# Fitting an antibody to a helix and strand of a staphylococcal acetyltransferase

A phenylalanine sits at the end of a helix, its aromatic ring flanked in sequence by acidic residues. It is the landmark of this site on ribosomal-protein-serine N-acetyltransferase from Staphylococcus, and the binder facing it is an antibody Fv. All structures and binding outcomes here are computed, reflecting how a model judges each variant's interface, and none is measured.

The target, possibly one domain of the protein: MIAYTKVLIKYVFEEFDINRVEIQMSTRNPKSRAIPERLGFTQEGVLRSNERLRGEFSDSYVYSLLRDEYEAVKEE

The starting antibody: VH: QVQLVQSGAEVKKPGSSVKVSCKASGYTFTDYNIHWVRQAPGQGLEWIGVIVPLVSLIAYNQKFKGRATITADKSTSTAYMELSSLRSEDTAVYYCARSPPFTPDGFVDLDVWGQGTLVTVSS VL: QIQLTQSPSSLSASVGDRVTITCSASSSKSDIYWYQQKPGKAPKAWIYKTSNLHSGVPSRFSGSGSGTDYTLTISSLQPEDFATYYCQQPGSGLGTFGGGTKVEIK

Co-folded model of the target and the binder:
């Protein structure tokens, strides 16, 4: 999953003129945080009661990566 | 058959928010990406942003910074776009459209479009 | 900022005419894509990767170009071809579309 997400980030920054990308995930799946954290994303917050899972609402982590941050590490 | 079906037309007041849904059927939802594009009356197409549902990766056109929120619910194969702090210039038809996976060898054409959702912002 | 310039913005033509629409990009980074849109309808994917027709697109349509200059050509215009055509170059910033070319009956 991390290698696949790295390809997506490269594609999105290089094919679209954008300054930031986001990754969101349920707080009920905290192990998924490893992906954005290993890829150098910054946690910007938690969206309260953002999605329904199995009939119950759950919060979501919001992570972001900026173009300058991507450019600084993409060749390493 | 592959289909994107959007929620119905909405009339909103300035300063409010709107959330448009886009339900996918006829394919594996996480195999394709969902883009949002709008078209003001008599105007061209304007890209709002994209979500990669498999990993919930999201990118936005900076023009909509802080006002647009794109999400997806994989369990219902539905994407959403919410636009807040609405102004009269946000009056437009809002489309969802899918594209193939982002790969080095891939292409990003918007191959299937929803029917569009008219959002009218008036005082 | 990368921009796509379509020309003309509109044109009038008769059934049977040869029609050429241009799309000029400020970058030669990637191929372009064409969409057809009829009034009141969603756009349809029409030509992908510069010259490839999507399924169901009539063979009177063709696409060509390289670098920064691309064209969509209709060899013999038919009544169902009256529409607005948009180009898109994914690598041209913002995933943007050209301004569109409206093809009208003369």
């Amino acid at each position: 999953m991390i290698a696949y997400t790295k390809v997506l980030i490269k594609y999105v920054f290089e094919e679209f003129d954008i300054n930031r990308v986001e990754i969101q995930m349920s707080t009920r799946n905290p192990k998924s945080r490893a992906i954005p954290e290993r890829l150098g994303f910054t946690q910007e917050g938690v969206l309260r009661s953002n999605e329904r899972l199995r009939g119950e609402f759950s919060d979501s982590y919001v992570y972001s990566l900026l173009r300058d941050e991507y450019e600084a590490v993409k060749e390493e | 058959q592959v289909q994107l079906v959007q929620s119905g037309a909405e009339v909103k007041k300035p300063g409010s928010s709107v959330k448009v849904s886009c339900k996918a059927s006829g394919y594996t939802f996480t195999d394709y990406n969902i883009h949002w594009v709008r078209q003001a009356p008599g105007q061209g197409l304007e890209w709002i942003g994209v979500i990669v549902p498999l990993v919930s990766l999201i990118a936005y056109n900076q023009k909509f910074k802080g006002r647009a929120t794109i999400t997806a619910d994989k369990s219902t194969s539905t994407a959403y776009m919410e636009l807040s702090s609405l102004r009269s210039e946000d009056t437009a038809v809002y489309y969802c459209a899918r594209s193939p996976p982002f790969t080095p060898d891939g292409f990003v054409d918007l191959d299937v479009w929803g029917q569009g959702t008219l959002v009218t912002v008036s005082s | 900022q990368i921009q796509l310039t379509q020309s003309p913005s509109s044109l009038s033509a008769s059934v049977g005419d040869r029609v050429t629409i241009t799309c000029s990009a400020s970058s030669s980074k990637s191929d372009i894509y064409w969409y057809q849109q009829k009034p009141g309808k969603a756009p349809k994917a029409w030509i992908y990767k510069t010259s490839n027709l999507h399924s169901g697109v009539p063979s009177r349509f063709s696409g060509s170009g390289s670098g920064t200059d691309y064209t969509l050509t209709i060899s013999s215009l038919q009544p169902e071809d009256f529409a607005t055509y948009y180009c898109q170059q994914p690598g041209s910033g913002l995933g943007t579309f050209g301004g569109g070319t409206k093809v009208e009956i003369k």

Antibody residues are marked HC (heavy chain) or LC (light chain), and unmarked residues belong to the target. Numbering runs sequentially along each chain and follows no antibody scheme. Each variant is built from and compared with the reference, the best design so far.

At the outset, CDR-H2 lies along the target's strand at Glu22 to Gln24, CDR-H3 covers the helix from Leu8 to the landmark Phe16, and CDR-L3 meets the helix's end.

## CDR-H2 between helix and strand

The first variant, HC Leu57→Ile, reshapes a side chain that rests against Ile23. It is predicted to be harmful. The isoleucine keeps Ile23 and adds Leu8, so the contacts do not explain the loss. Touching more residues need not mean fitting better.

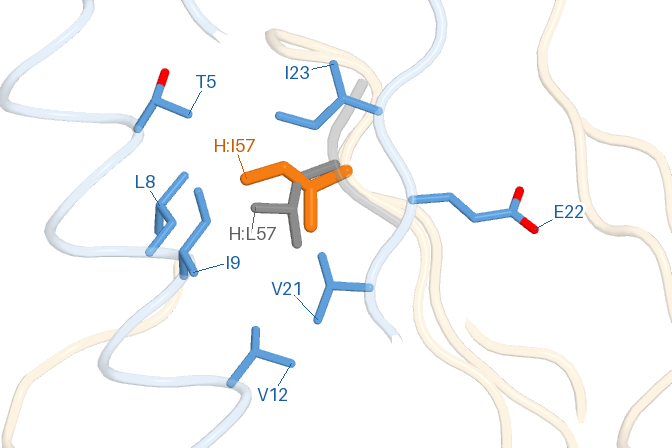
HC Leu57→Ile near Leu8 and Ile23, with the old side chain gray, the new one orange and target residues blue. Throughout, dashed lines are the polar contacts of just the one model drawn; some don't hold up in repeat predictions, and the text doesn't count them.

HC Val55→Asp and HC Ile58→Lys come together. The valine lies against Met1 and Tyr4, while the isoleucine touches Gln24 and hydrogen-bonds to Glu22, backbone to backbone. The prediction is that the pair is very harmful, and the model cannot place the antibody reliably. Burying an aspartate among largely nonpolar neighbours could be costly, though the lysine may share the blame.

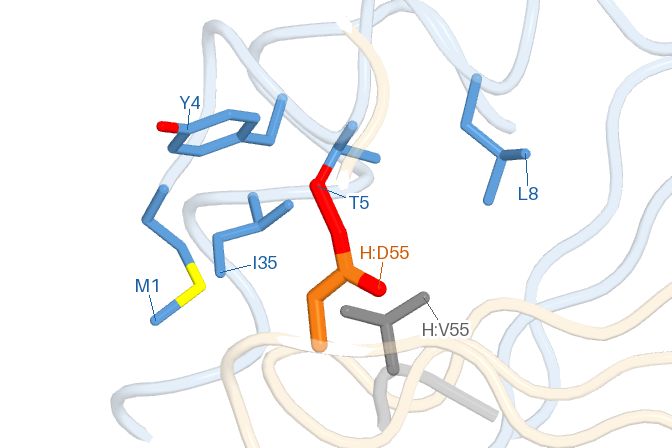
HC Val55→Asp beside Met1, Tyr4 and Leu8.

HC Leu54→Ile and HC Val55→Leu alter neighbours that both contact Tyr4, with the valine also reaching Met1. This variant is predicted to be harmful. HC Ile54 only grazes Tyr4, and HC Leu55 keeps Met1 but trades Tyr4 for Thr5 and Leu8. Poorer cover of the tyrosine ring is a plausible cause.

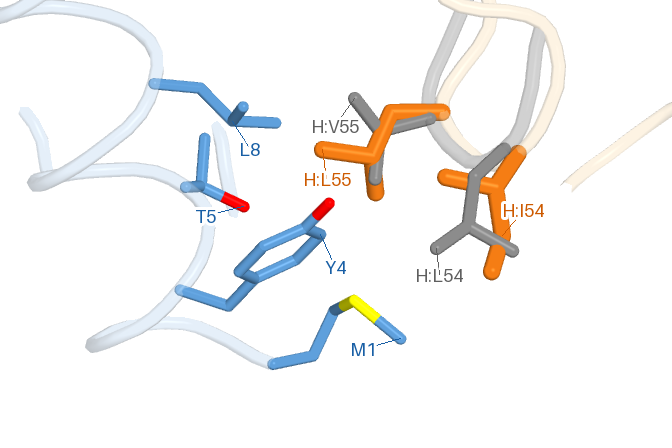
HC Leu54→Ile and HC Val55→Leu with Met1, Tyr4, Thr5 and Leu8.

## Around the helix

HC Thr103→His replaces a residue that brushes Tyr11, and LC Leu94→Pro one that leans on Asp17. The combination is predicted to be harmless, with no gain, so the reference stays. Each new residue keeps its predecessor's contact, which may be why little changes.

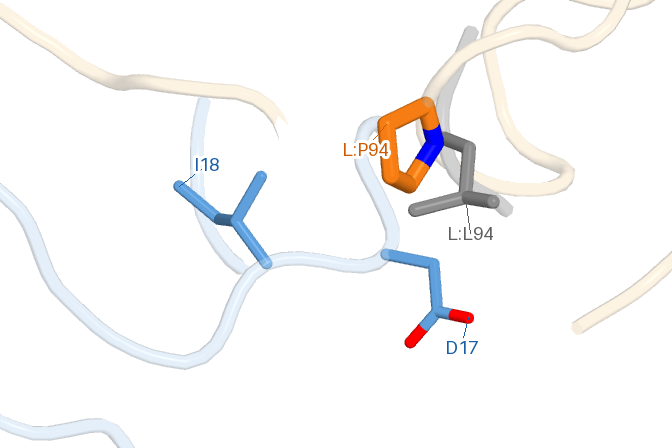
LC Leu94→Pro next to Asp17 and Ile18.

In CDR-L1, LC Ser30→His lengthens a side chain that scarcely reaches Glu15. The predicted effect is neutral. Histidine does hydrogen-bond to Glu15, but such a bond may only repay the cost of displacing water from both partners.

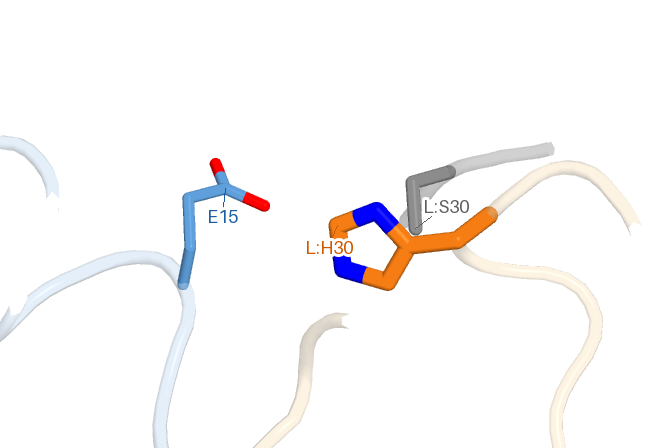
LC Ser30→His facing Glu15.

HC Leu57→Ile returns, now with HC Ala59→Gly. The leucine contacts Ile23, and the alanine lightly touches Val12, Ile18 and Arg20. Together they are predicted to be very harmful, and no dependable binding arrangement emerges. Since the isoleucine alone costs less, glycine probably adds damage, perhaps by loosening the backbone beside the target's strand.

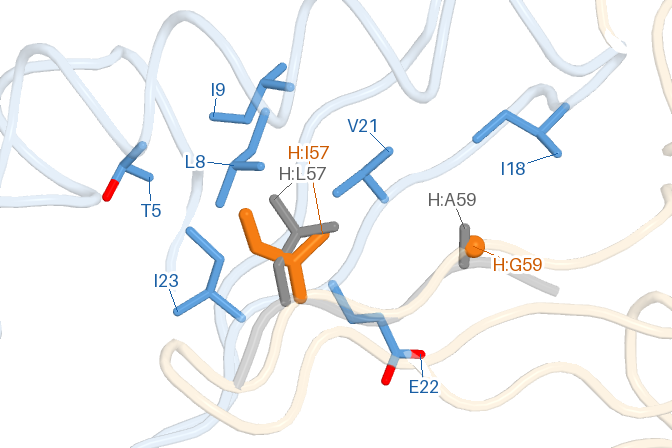
HC Leu57→Ile and HC Ala59→Gly among Leu8, Ile18, Val21 and Ile23.

HC Val108→Phe enlarges a CDR-H3 residue that sits against Tyr11. The model rates it harmless but no better. The ring contacts Phe16 instead and HC Pro104 takes up Tyr11, while HC Phe102 loses Tyr11 and Val12. The gains and losses appear to cancel.

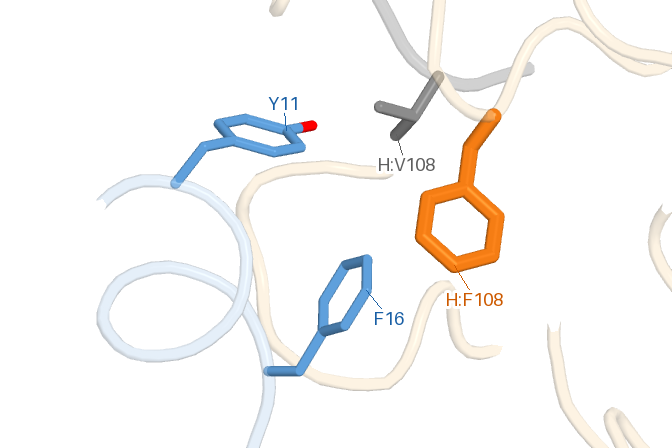
HC Val108→Phe with Tyr11 and Phe16.

HC Leu57→Val shortens the side chain on Ile23, and LC Pro90→Val replaces one that skims Glu15 and Phe16. This pair is predicted to be harmless, leaving the starting design as the reference. HC Val57 contacts Ile9 and Ile23, while LC Val90 stays marginal. Valine branches near the backbone just as isoleucine does, so branching alone is unlikely to explain isoleucine's earlier cost.

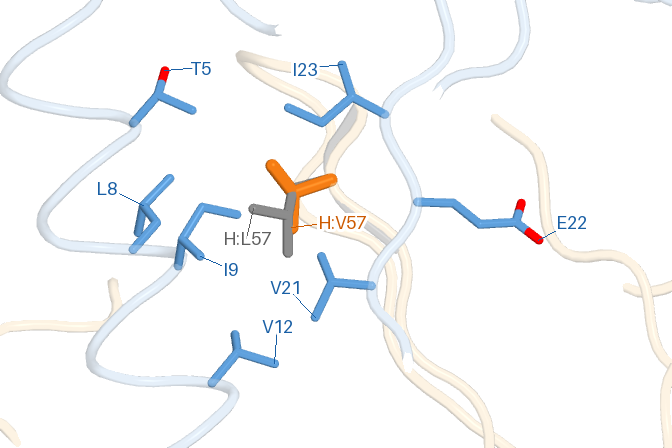
HC Leu57→Val near Ile9, Val21 and Ile23.

## The strand edge and CDR-L3

HC Ser56→Gly and LC Leu94→Gly both remove side chains. The serine's backbone bonds to that of Gln24, and the leucine rests on Asp17. The variant is predicted to be helpful and becomes the reference. HC Gly56 keeps its bond, while LC Gly94 forms a backbone hydrogen bond with Glu15. Glycine's small size and flexibility may let CDR-L3 approach the helix's end, where carbonyls commonly lack partners, though neither change is tested alone.

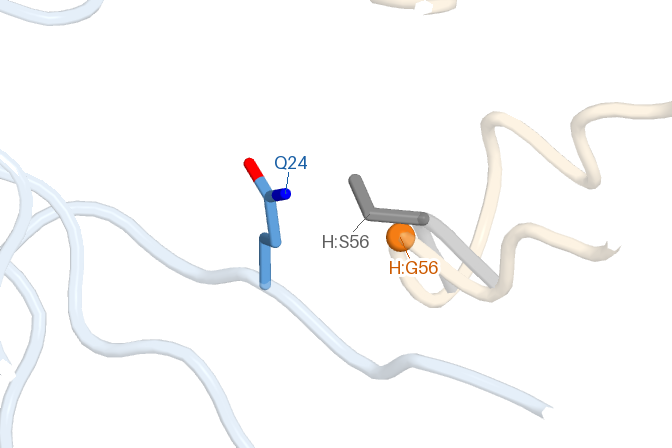
HC Ser56→Gly alongside Gln24.

HC Ile58→Trp and LC Gly94→Phe put aromatic rings on residues whose backbones bond to Glu22 and Glu15, respectively. The isoleucine also touches Gln24. A strongly harmful effect is predicted. Tryptophan keeps the backbone bond and engages Glu22 further but leaves Gln24. LC Phe94 loses its bond, and HC His35 and HC Phe102 both lose Phe16. The added bulk may pry the antibody away from the helix's end.

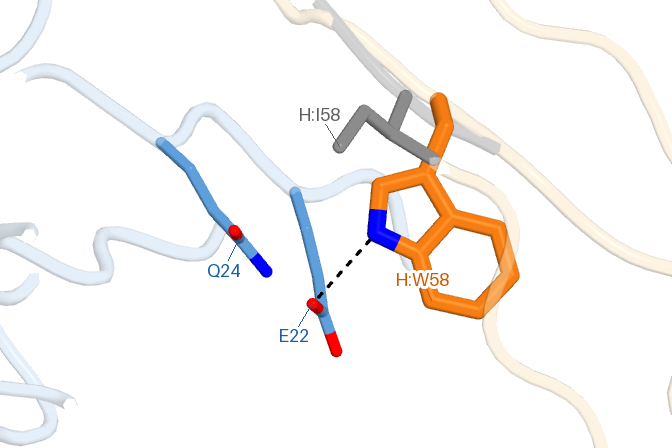
HC Ile58→Trp beside Glu22 and Gln24.

## The helix face and its borders

In CDR-H3, HC Pro104→Leu changes a residue with no lasting target contact, and HC Gly106→Asp one that just brushes Tyr11. Predicted to be helpful, both enter the reference. HC Leu104 lies against Tyr11 and hydrogen-bonds to it through its backbone, while HC Asp106 has no settled partner. HC Val52 and HC Leu57 gain Leu8, the latter giving up Ile23. Replacing proline and glycine probably reshapes the loop, but the credit cannot be divided.

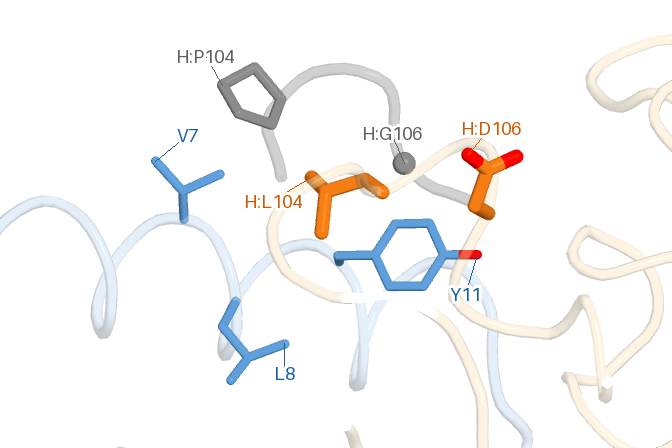
HC Pro104→Leu and HC Gly106→Asp near Val7, Leu8 and Tyr11, with the old antibody laid onto the new pose.

HC Leu57 now contacts Leu8 and Val21, and LC Gly94 bonds to the backbone of Glu15. Combining HC Leu57→His with LC Gly94→Ala is predicted to be very harmful. The model finds no trustworthy placement, so there are no new contacts to read. A polar ring may suit the hydrophobic patch poorly, or even a methyl group may crowd CDR-L3.

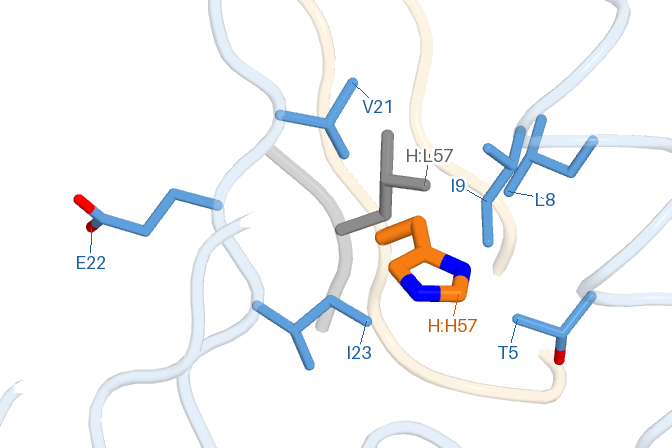
HC Leu57→His among Leu8, Val21 and Ile23.

LC Gly95→Leu adds a side chain where the antibody only grazes Phe16. This single change is predicted to be helpful and is carried forward. Leucine settles against the ring, LC Pro90 gains Glu15 and Phe16, and HC Val108 gains Tyr11. Better burial of the aromatic residues likely outweighs a lost backbone bond between HC Gln62 and Asp17.

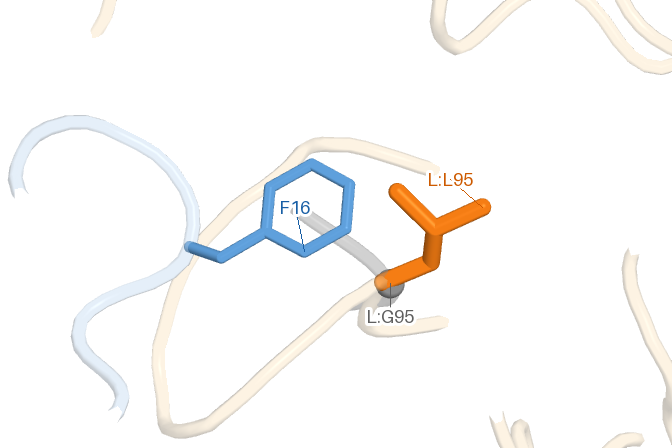
LC Gly95→Leu next to Phe16.

HC Val55→Trp enlarges the residue on Met1 and Tyr4, while HC Ile58→Arg adds charge to the one at Glu22 and Gln24. In the prediction, this is severely harmful. Arginine keeps the old contacts and adds a hydrogen bond to Gln24, but tryptophan retains only Met1, and HC Leu54 and HC Phe102 also lose Tyr4. As with leucine at HC position 55, a larger residue seems to disturb the packing around that tyrosine, although neither is tested alone.

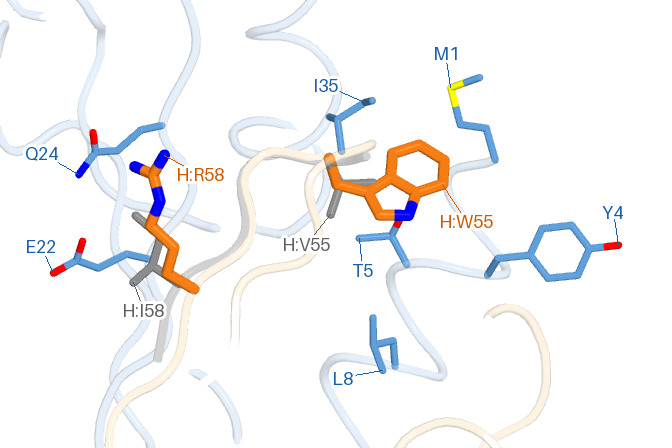
HC Val55→Trp and HC Ile58→Arg with Met1, Tyr4, Glu22 and Gln24.

HC Phe107→Met is paired with LC Gly93→Asn. The phenylalanine spans Leu8, Tyr11, Val12 and Phe16, and the glycine's backbone bonds to Phe16 and Asp17. The changes are predicted to be harmless and, bringing no advantage, are not kept. Both new residues preserve those contacts, suggesting that a flexible hydrophobic chain can stand in for the ring.

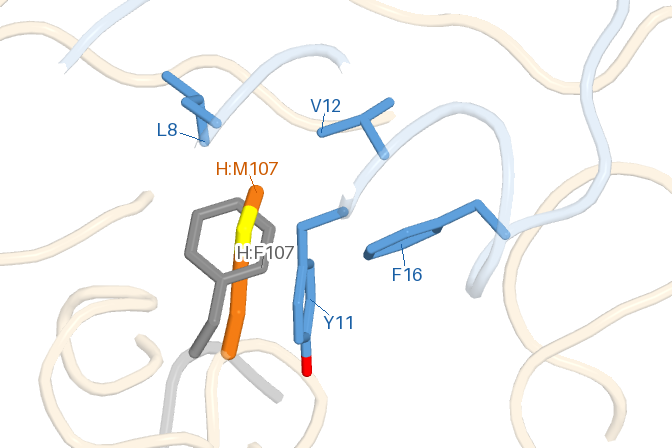
HC Phe107→Met against Leu8, Tyr11, Val12 and Phe16.

HC Leu57→Tyr alters the contact with Leu8 and Val21, and LC Ser92→Gly trims a residue at the fringe of Phe16 and Asp17. The model predicts a very harmful result. Tyrosine adds Val12, but backbone bonds vanish between LC Gly93 and Asp17 and between LC Gly94 and its current partner, Phe16. The larger ring may shift the antibody, or the extra glycine may slacken CDR-L3.

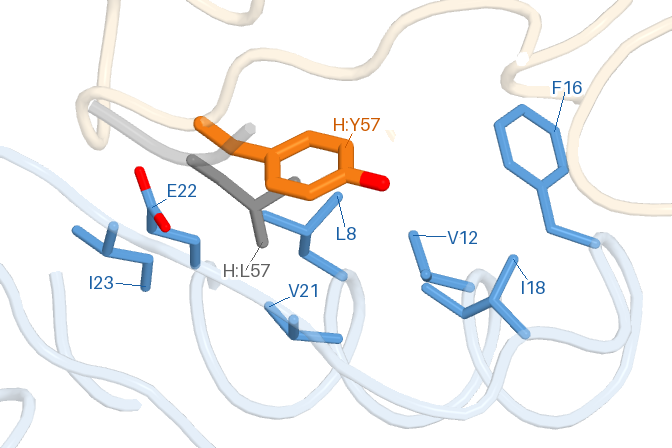
HC Leu57→Tyr near Leu8, Val12, Phe16 and Val21.

## The whole interface

The best design carries HC Ser56→Gly, HC Pro104→Leu, HC Gly106→Asp, LC Leu94→Gly and LC Gly95→Leu. Together these changes are predicted to be very helpful relative to the start, and the interface is modelled with confidence.

Its sequence: VH: QVQLVQSGAEVKKPGSSVKVSCKASGYTFTDYNIHWVRQAPGQGLEWIGVIVPLVGLIAYNQKFKGRATITADKSTSTAYMELSSLRSEDTAVYYCARSPPFTLDDFVDLDVWGQGTLVTVSS VL: QIQLTQSPSSLSASVGDRVTITCSASSSKSDIYWYQQKPGKAPKAWIYKTSNLHSGVPSRFSGSGSGTDYTLTISSLQPEDFATYYCQQPGSGGLTFGGGTKVEIK

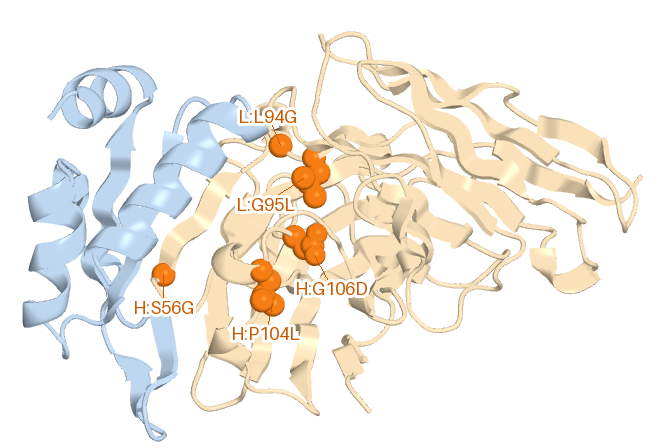
The final complex, with the target pale blue, the antibody pale orange and side chains that differ from the start as orange spheres.

The predictions favor hydrophobic cover along the helix. HC Phe102 and HC Phe107 span its face, with methionine tolerated at the latter, while HC Trp47, HC Val108, LC Pro90 and LC Leu95 surround Phe16. That leucine is the only gain traced to a single change. Near the helix's start, HC Leu54 and HC Val55 suit Tyr4, and HC Leu57 suits Leu8 and Val21.

At the polar edges, the predictions favor backbone hydrogen bonds. HC Gly56 and HC Ile58 pair with the strand, and LC Gly91, LC Gly93 and LC Gly94 hold the stretch from Glu15 to Asp17. Glycine appears best at LC position 94, whereas LC position 93 also accepts asparagine.

They disfavor bulky or charged residues at HC positions 55 and 58, isoleucine or polar rings at HC position 57, and glycine at HC position 59 or LC position 92, though most of this evidence comes from paired changes. Extra side-chain hydrogen bonds bring no predicted gain in these variants, so the better prospect is to keep the backbone pairing intact and Tyr4, Tyr11 and Phe16 covered.